# Fitting a nanobody to a cyclic nucleotide-binding domain protein

A surface that mixes oily and charged side chains poses a double problem: a binder must cover the nonpolar groups while leaving the polar ones either a partner or access to water. The site on this target, a cyclic nucleotide-binding domain protein from Bacteroidota, was such a surface, largely helical, with phenylalanines and leucines lying among polar residues.

Target sequence: MSRFELFLKYPLFKGMSMDELFPLLTKVSLDFDNYTAGDLIFNKDIVCENLVFLLDGQVELENEQKEKRIAQGPELIVYTRLFGRKRNMPLTARALDNCSIMQIDRKSLLFLMRNSQTVLCNYLDLISDMIA

Starting nanobody: EVQLQASGGGFVQPGGSLRLSCAASGADYDDSAIGWFRQAPGKEREFVSAITLSSEPTHYYADSVKGRFTISRDNSKNTVYLQMNSLRAEDTATYYCAWLDFGRISEESAYWGQGTQVTVSS

Structure prediction before any mutation:
């Protein structure tokens, strides 16, 4: 199985084939970063500008109520707060081991939604499930 | 260093066939791919097809070329081929091959070869 197919493990891309997704990903900006244990990845005090995908490794996530959980890649860990009135990061994230992170900015998300009804509906499902 | 050389373009009538070649050196990572892209004058470059460089390759195709184009690889010659059948006027473009991996899937981060012109006209 190709490493490119890791993208399909995320709920944002549920129900897509790589034939559909690969061309779209070639047109967007993807930011990749690596972290080691103890690194602060992002803080809830900053403006939320990106989707954040945990590709590999473990991170500790702390919400605004100071509740903690451990996330293990692959997981989409930030997908709210790109739109609407409250735009700060919803979580603080700290690496627990060697982690890989991918970020997609708001402009790229809008491109994906504009060019794939599947991505649009998946994003709406993610947001709707969060508030239900 | 990854080096890519695309060739095999030409003039062909609608319904005809061409085979493009992408000679690649230094592009032998298991989790990478060679992709074909095309650009017509005044249009954005678009994805055509890709093949992964693993021992069990995966093939990807844009909807516009599925069933007409076939991507393949000859490992003994480090060459990727794009067989283009049932060509149409809208397939006219400069065709480029590129080396991609998981962290270099976007056009701005990929390694690009020189293009080869394909012209489909009566």
């Amino acid at each position: 199985m190709s490493r490119f197919e890791l993208f399909l493990k995320y709920p944002l891309f549920k129900g897509m084939s790589m034939d559909e997704l690969f061309p779209l990903l070639t047109k967007v900006s993807l930011d990749f970063d690596n972290y080691t244990a103890g690194d602060l990845i992002f803080n809830k005090d900053i403006v939320c500008e990106n989707l954040v995908f945990l590709l590999d490794g473990q991170v500790e996530l702390e919400n605004e109520q100071k509740e903690k959980r451990i996330a293990q890649g692959p997981e989409l860990i930030v997908y709210t707060r790109l739109f609407g009135r409250k735009r700060n990061m919803p979580l603080t994230a700290r690496a627990l081991d060697n982690c890989s992170i991918m970020q997609i900015d708001r402009k790229s998300l809008l491109f994906l939604m504009r060019n794939s009804q599947t991505v649009l509906c998946n994003y709406l499902d993610l947001i709707s499930d969060m508030i239900a | 260093e990854v080096q890519l050389q695309a060739s095999g373009g030409g003039f062909v009538q609608p319904g005809g066939s061409l085979r493009l070649s992408c000679a690649a050196s230094g592009a032998d990572y298991d989790d990478s791919a060679i992709g074909w892209f095309r650009q017509a004058p005044g249009k954005e470059r678009e994805f055509v097809s890709a093949i992964t460089l693993s021992s069990e390759p995966t093939h990807y195709y844009a909807d516009s070329v599925k069933g007409r184009f076939t991507i393949s690889r000859d490992n003994s010659k480090n060459t990727v081929y794009l067989q283009m059948n049932s060509l149409r006027a809208e397939d006219t473009a400069t065709y480029y091959c590129a080396w991609l991996d998981f962290g270099r899937i976007s056009e701005e981060s990929a390694y690009w070869g020189q293009g080869t012109q394909v012209t489909v006209s009566s």

All structures, and all verdicts on whether a swap helped, hurt or left binding alone, came from computation rather than measurement. Residues were numbered sequentially along each chain, without an antibody numbering scheme.

In the starting model, the binder's third complementarity-determining region (CDR3) set Leu100, Phe102 and Ile105 against a nonpolar patch that included target Phe4, Phe7, Phe22 and Leu25. CDR1, CDR2 and the framework added further contacts. Each round began from the parent sequence, the best design up to that point.

## Round 1: Leu100Trp/Phe102Tyr

The CDR3 swaps Leu100Trp/Phe102Tyr were predicted to weaken binding greatly. Binder Leu100 had rested on target Phe22, and binder Phe102 on target Arg3, Phe7, Phe32 and Leu55. The variant could not be placed reliably, so crowding by tryptophan and burial of the tyrosine hydroxyl remained only possible causes.

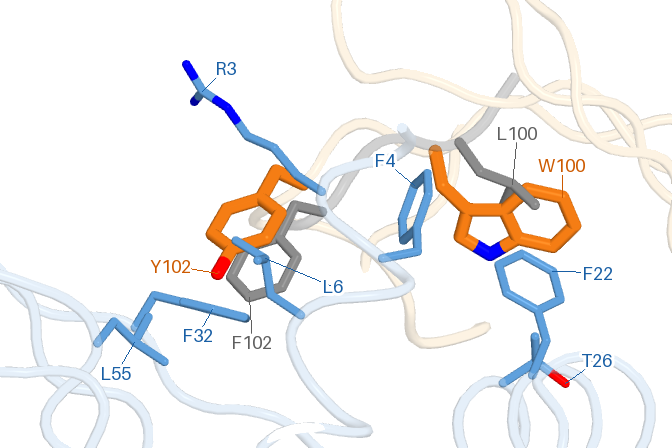
Leu100Trp/Phe102Tyr near target Arg3, Phe22 and Phe32, with old side chains in gray, new ones in orange and target residues in blue. The close-ups each come from a single predicted structure, whose polar contacts are dashed; a bond that most other predictions lack is treated as absent in the text.

## Round 2: Leu100Ala/Glu107Asp

Leu100Ala/Glu107Asp brought a large predicted loss. In CDR3, Glu107 had lain against target Thr26 and Lys27, with a backbone hydrogen bond to the former and a salt bridge to the latter. No dependable pose emerged, but the shorter side chains may have fallen short of target Phe22 and Lys27.

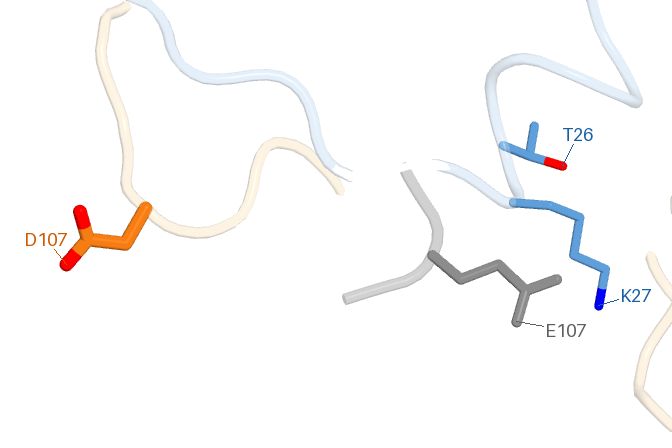
Glu107Asp beside target Thr26 and Lys27, with the variant overlaid on the parent's pose.

## Round 3: Gly103Glu

With Gly103Glu, the modelled interaction got stronger, and this variant became the parent sequence. The CDR3 glycine had only grazed target Phe32, a strand residue, whereas glutamate packed against it, plausibly through its methylene groups. Binder Glu108 also gained a hydrogen bond to target Ser29, which may have contributed.

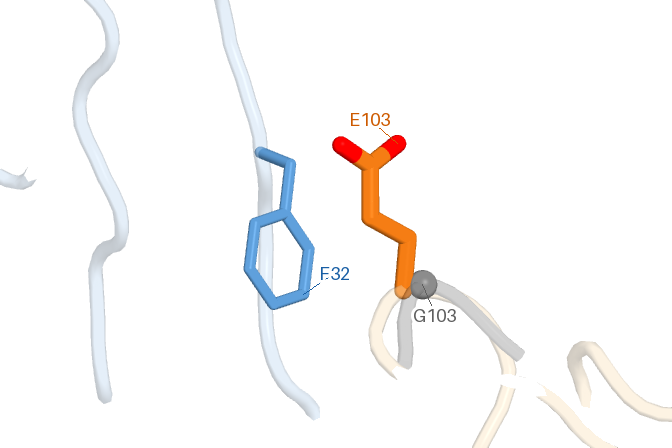
Gly103Glu next to target Phe32.

## Round 4: Glu103Leu

Glu103Leu was predicted to weaken binding, so glutamate stayed. Both side chains packed against target Phe32, and the contacts did not explain the difference. Perhaps the position was exposed enough to suit a residue with a water-loving tip.

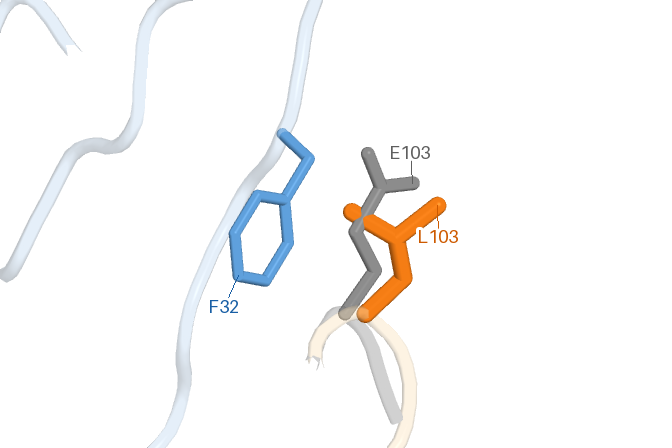
Glu103Leu alongside target Phe32.

## Round 5: Ala50Ser/Ser106Gly

The modelled interaction became much weaker with Ala50Ser/Ser106Gly. Ala50 in CDR2 had contacted target Phe22, while Ser106 in CDR3 had brushed target Leu25, Thr26 and Val28. The variant's placement was uncertain. A hydroxyl beside an aromatic ring could have been costly, as could a loop loosened by glycine.

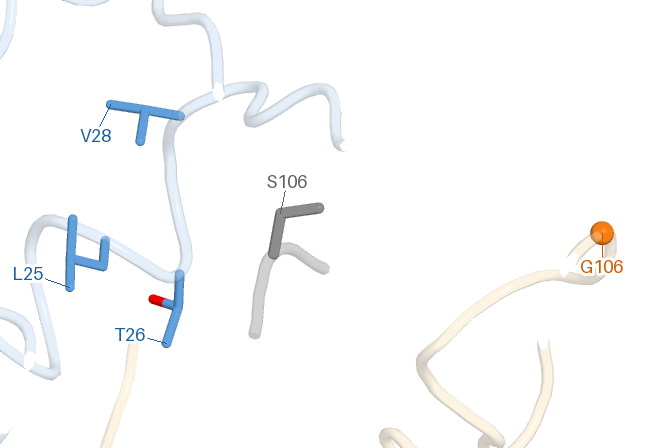
Ser106Gly near target Leu25, Thr26 and Val28, with the variant superimposed on the parent's pose.

## Round 6: Ser32Thr/Ile105Val

Ser32Thr/Ile105Val gave a predicted loss. Position 32 in CDR1 hardly reached target Phe4 before or after, and valine kept isoleucine's contacts with target Phe4, Phe22 and Leu25. Although new contacts formed elsewhere, binder Tyr60 and Glu108 lost their hydrogen bonds to target Ser2 and Ser29. Valine, a carbon smaller, may have filled the patch less snugly.

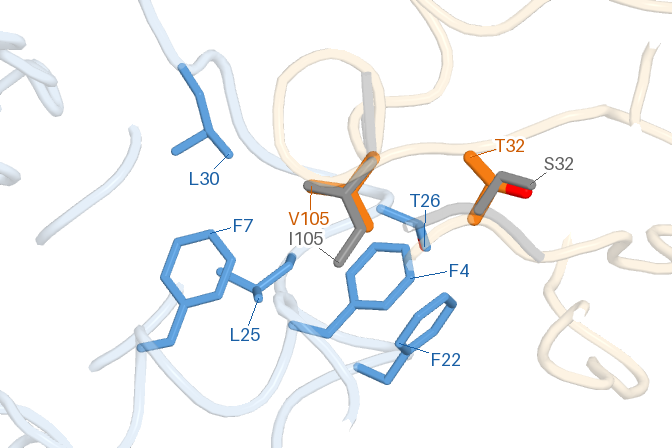
Ser32Thr/Ile105Val with target Phe4, Phe22 and Leu25.

## Round 7: Ala33Leu/Glu103Leu

Binding was predicted to weaken with Ala33Leu/Glu103Leu. In CDR1, leucine kept alanine's contact with target Phe4 and also reached target Phe22, while binder position 103 stayed on target Phe32. Binder Thr52 lost its contact with target Phe4, and binder Glu108 its hydrogen bond. Because Glu103Leu had already been unfavorable alone, this round said little about Ala33Leu.

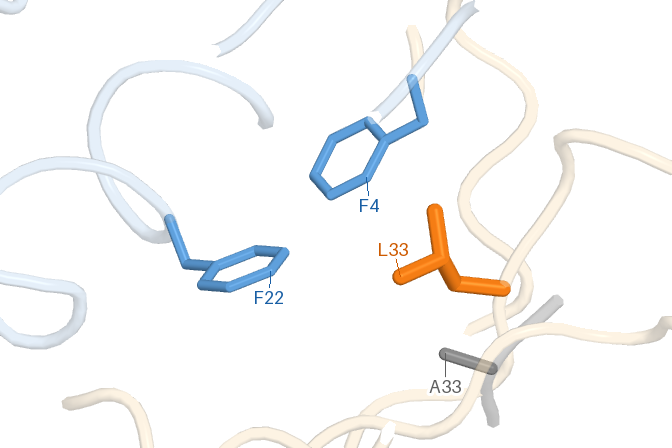
Ala33Leu beside target Phe4 and Phe22.

## Round 8: Ile105Tyr/Ser106Arg

Ile105Tyr/Ser106Arg produced a large predicted loss. The parent's isoleucine had nestled among target Phe4, Phe22 and Leu25, with its neighboring serine scarcely engaged. Two bulkier, more polar residues may not have fitted there, though no trustworthy pose was available to show it.

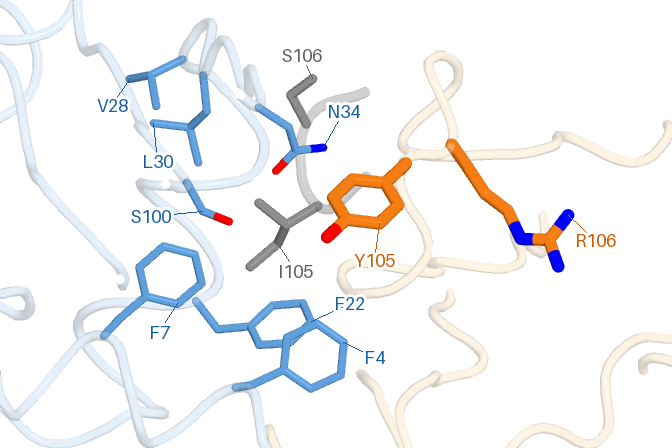
Ile105Tyr/Ser106Arg near target Phe4, Phe22, Val28 and Leu30, with the variant laid over the parent's pose.

## Round 9: Leu100Phe/Ile105Leu

Leu100Phe/Ile105Leu left predicted binding essentially unchanged, and the parent sequence was retained. Binder Phe100 kept target Phe22 and added Thr26, while binder Leu105 extended its position's reach to target Phe7 and Leu30. Among other shifts, framework Phe37 left target Thr26, and binder Tyr60 and Glu108 lost hydrogen bonds. Gains and losses may have cancelled.

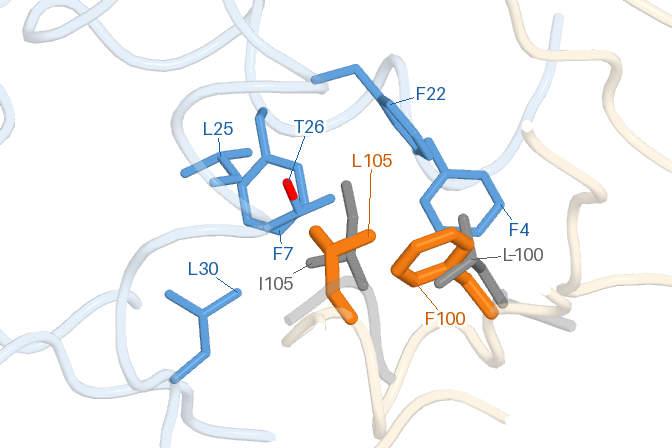
Leu100Phe/Ile105Leu among target Phe7, Phe22, Thr26 and Leu30.

## Round 10: Ile105Pro

Ile105Pro alone made the modelled interaction far weaker. Proline lay against target Asp31 and Phe32, away from the helical residues that isoleucine had covered, and binder Glu103 lost its contact with target Phe32. Proline restricts the backbone, so it probably reshaped the loop as well as withdrawing a hydrophobic anchor.

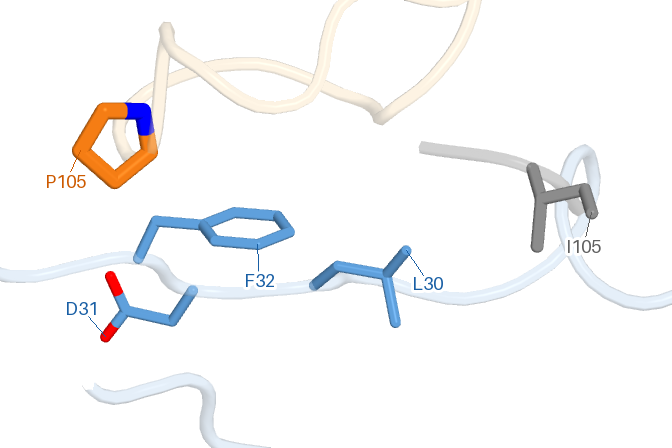
Ile105Pro near target Leu30, Asp31 and Phe32, with the old binder overlaid on the new pose.

## Round 11: Glu103Ser/Ile105Leu

A large predicted loss followed Glu103Ser/Ile105Leu. Serine only skimmed target Phe32, and leucine packed against target Leu30 in place of Phe4, Phe22 and Leu25. The same leucine had covered the patch in round 9, which suggested that its seating depended on the rest of CDR3.

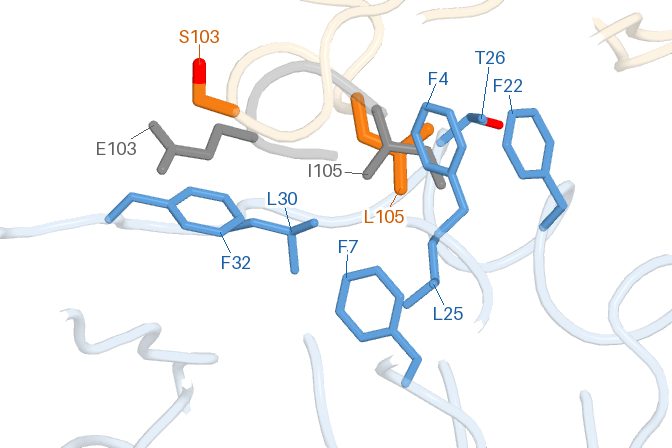
Glu103Ser/Ile105Leu with target Phe4, Phe22, Leu30 and Phe32.

## Round 12: Asp101Glu/Ser106Asn

Asp101Glu/Ser106Asn was predicted to strengthen binding, and both CDR3 swaps joined Gly103Glu in the parent sequence. Binder position 101 remained at the fringe of target Phe4. Asparagine, however, turned serine's glancing contact into packing against target Val28, a loop residue, and a hydrogen bond to its backbone.

Binder Phe102 also gained target Phe4, and binder Ile105 gained target Leu30, although binder Glu108 lost its hydrogen bond. The longer amide reaching an available backbone group was a plausible explanation, but neither swap was tested alone.

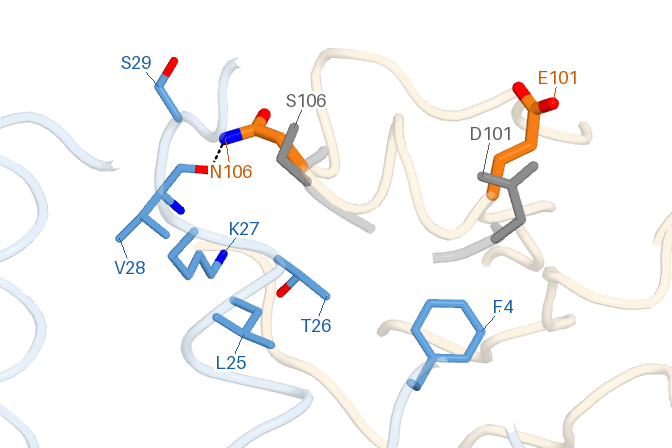
Asp101Glu/Ser106Asn near target Phe4, Thr26 and Val28.

## Round 13: Ala33Leu/Leu100Phe

Ala33Leu/Leu100Phe gave a predicted gain, and both swaps were carried forward. Binder Leu33 spanned target Phe4 and Phe22, where alanine had met only the former, and binder Phe100 added target Thr26 to its contact with Phe22. Fuller nonpolar packing apparently outweighed the losses, which included a backbone hydrogen bond between framework Arg45 and target Lys27. Each swap had appeared earlier in a pair that brought no gain, so their partners or the new parent sequence probably mattered.

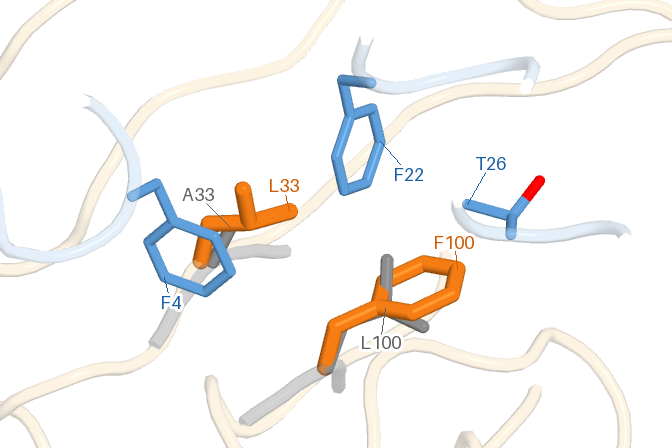
Ala33Leu/Leu100Phe beside target Phe4, Phe22 and Thr26.

## Round 14: Thr52His/Phe102Leu

Thr52His/Phe102Leu was predicted to weaken binding sharply. Thr52 in CDR2 had touched target Ser2, and binder Phe102 had lain among target Arg3, Phe4, Phe7 and Phe32. The new complex was too uncertain to interpret, but leucine may have been a poor substitute for a broad ring, or histidine too bulky.

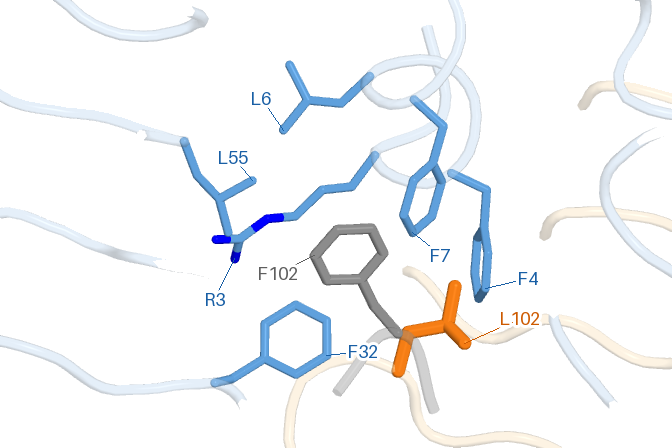
Phe102Leu near target Arg3, Phe4, Phe7 and Phe32, with the variant placed on the parent's pose.

## Round 15: Thr52Glu/Glu103Arg

With Thr52Glu/Glu103Arg, the modelled interaction got much weaker. Both positions kept their packing partners and added hydrogen bonds, binder Glu52 to target Ser2 and binder Arg103 to the backbone of target Phe32. Yet binder Phe100 came away from target Phe22 and Thr26, and binder Tyr60 traded a hydrogen bond to target Glu5 for one to Ser2. The new polar contacts seemingly could not repay the lost packing.

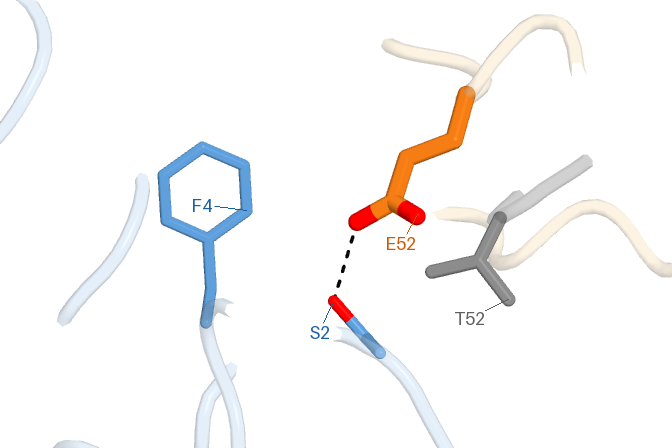
Thr52Glu next to target Ser2 and Phe4.

## Round 16: Leu33Asp/Ile105Trp

Leu33Asp/Ile105Trp led to a large predicted loss. Aspartate kept target Phe4 but lost Phe22, while tryptophan gained target Thr26 but gave up Phe7 and Phe22. Placing a charge against a nonpolar patch usually carries a dehydration cost, and the large indole may also have fitted poorly.

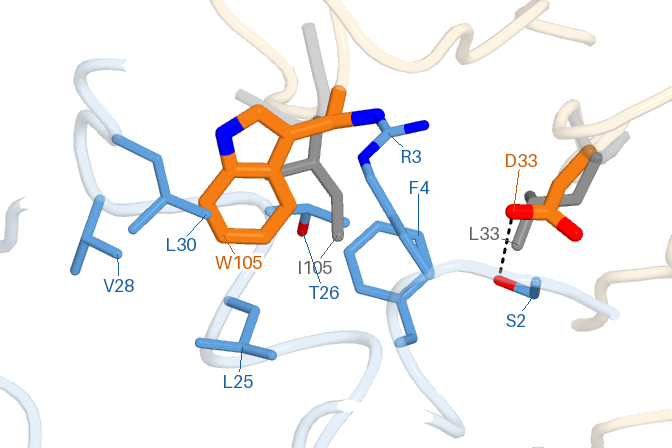
Leu33Asp/Ile105Trp among target Phe4, Leu25, Thr26 and Leu30.

## Round 17: Thr52Phe/Glu107Thr

Binding was predicted to weaken greatly with Thr52Phe/Glu107Thr, and the variant had no convincing placement. Uncharged threonine could not have replaced glutamate's salt bridge to target Lys27, and phenylalanine may have crowded the space that binder Thr52 had occupied beside target Ser2. The two effects could not be separated.

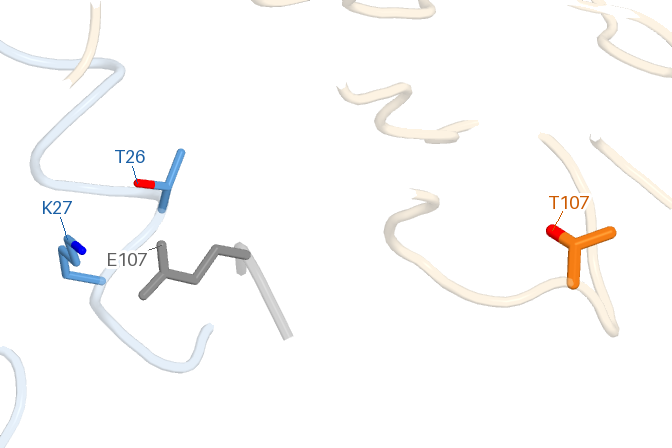
Glu107Thr beside target Thr26 and Lys27, with the variant overlaid on the parent's pose.

## Round 18: Glu56Leu/Phe100Val

Glu56Leu/Phe100Val made the modelled interaction far weaker. Position 56 in CDR2 went from a faint contact with target Met1 to no consistent contact. Binder Val100 met target Phe4 instead of Phe22 and Thr26, and binder Tyr60 and Glu107 lost their packing on those two residues, respectively. The short, branched valine seemed the likelier cause, though it was not isolated.

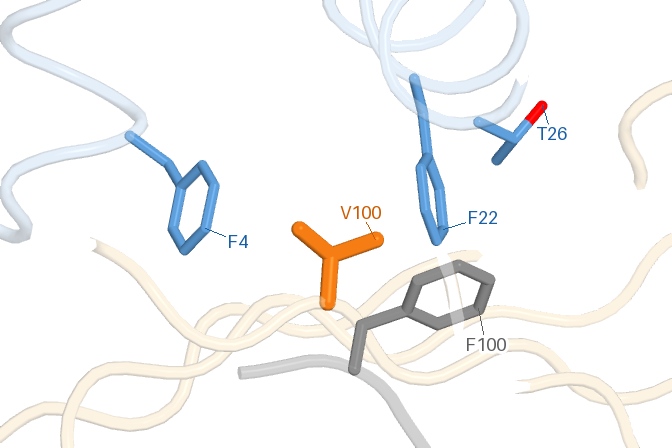
Phe100Val with target Phe4, Phe22 and Thr26.

## The resulting design

The best design came from round 13 and carried Ala33Leu/Leu100Phe/Asp101Glu/Gly103Glu/Ser106Asn. It showed a large predicted gain over the start, with a confidently modelled interface.

Final sequence: EVQLQASGGGFVQPGGSLRLSCAASGADYDDSLIGWFRQAPGKEREFVSAITLSSEPTHYYADSVKGRFTISRDNSKNTVYLQMNSLRAEDTATYYCAWFEFERINEESAYWGQGTQVTVSS

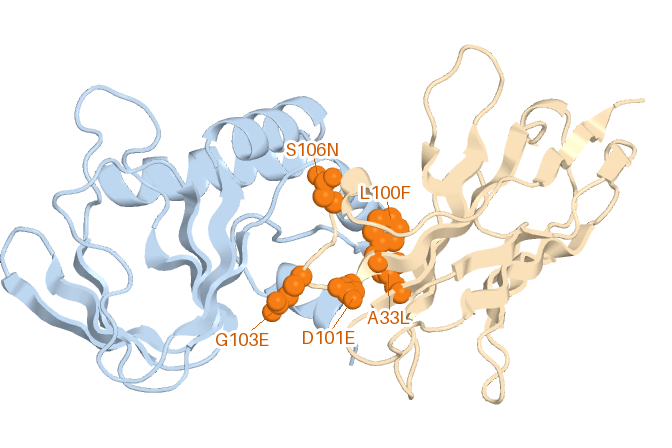
The whole final complex, with the target in pale blue, the binder in pale orange and side chains that differed from the start as orange spheres.

## What this target wanted from a binder

The predictions favored close nonpolar cover of target Phe4, Phe7, Phe22 and Leu25. The binder supplied it with leucine at 33, phenylalanines at 100 and 102, and a medium aliphatic side chain at 105, where isoleucine was the most dependable. Framework Phe47 and Tyr60 added packing around target Phe22.

Around that patch, the predictions favored polar residues of suitable reach: binder Glu103 against target Phe32, binder Asn106 (introduced with Glu101) at the backbone of target Val28, and binder Glu107 at target Thr26 and Lys27. Binder Asp31 and Lys66 formed salt bridges with target Arg3 and Asp19, though neither was varied.

The clearest swaps to avoid were proline at binder position 105 and leucine in place of Glu103, each a predicted loss on its own. On the less certain evidence of paired swaps, the predictions also disfavored small residues or tryptophan at 100, aromatics at 105, aspartate at 33, larger residues at 52, and replacement of binder Phe102 or Glu107. Overall, they favored adding polar contacts only where the central nonpolar packing stayed intact.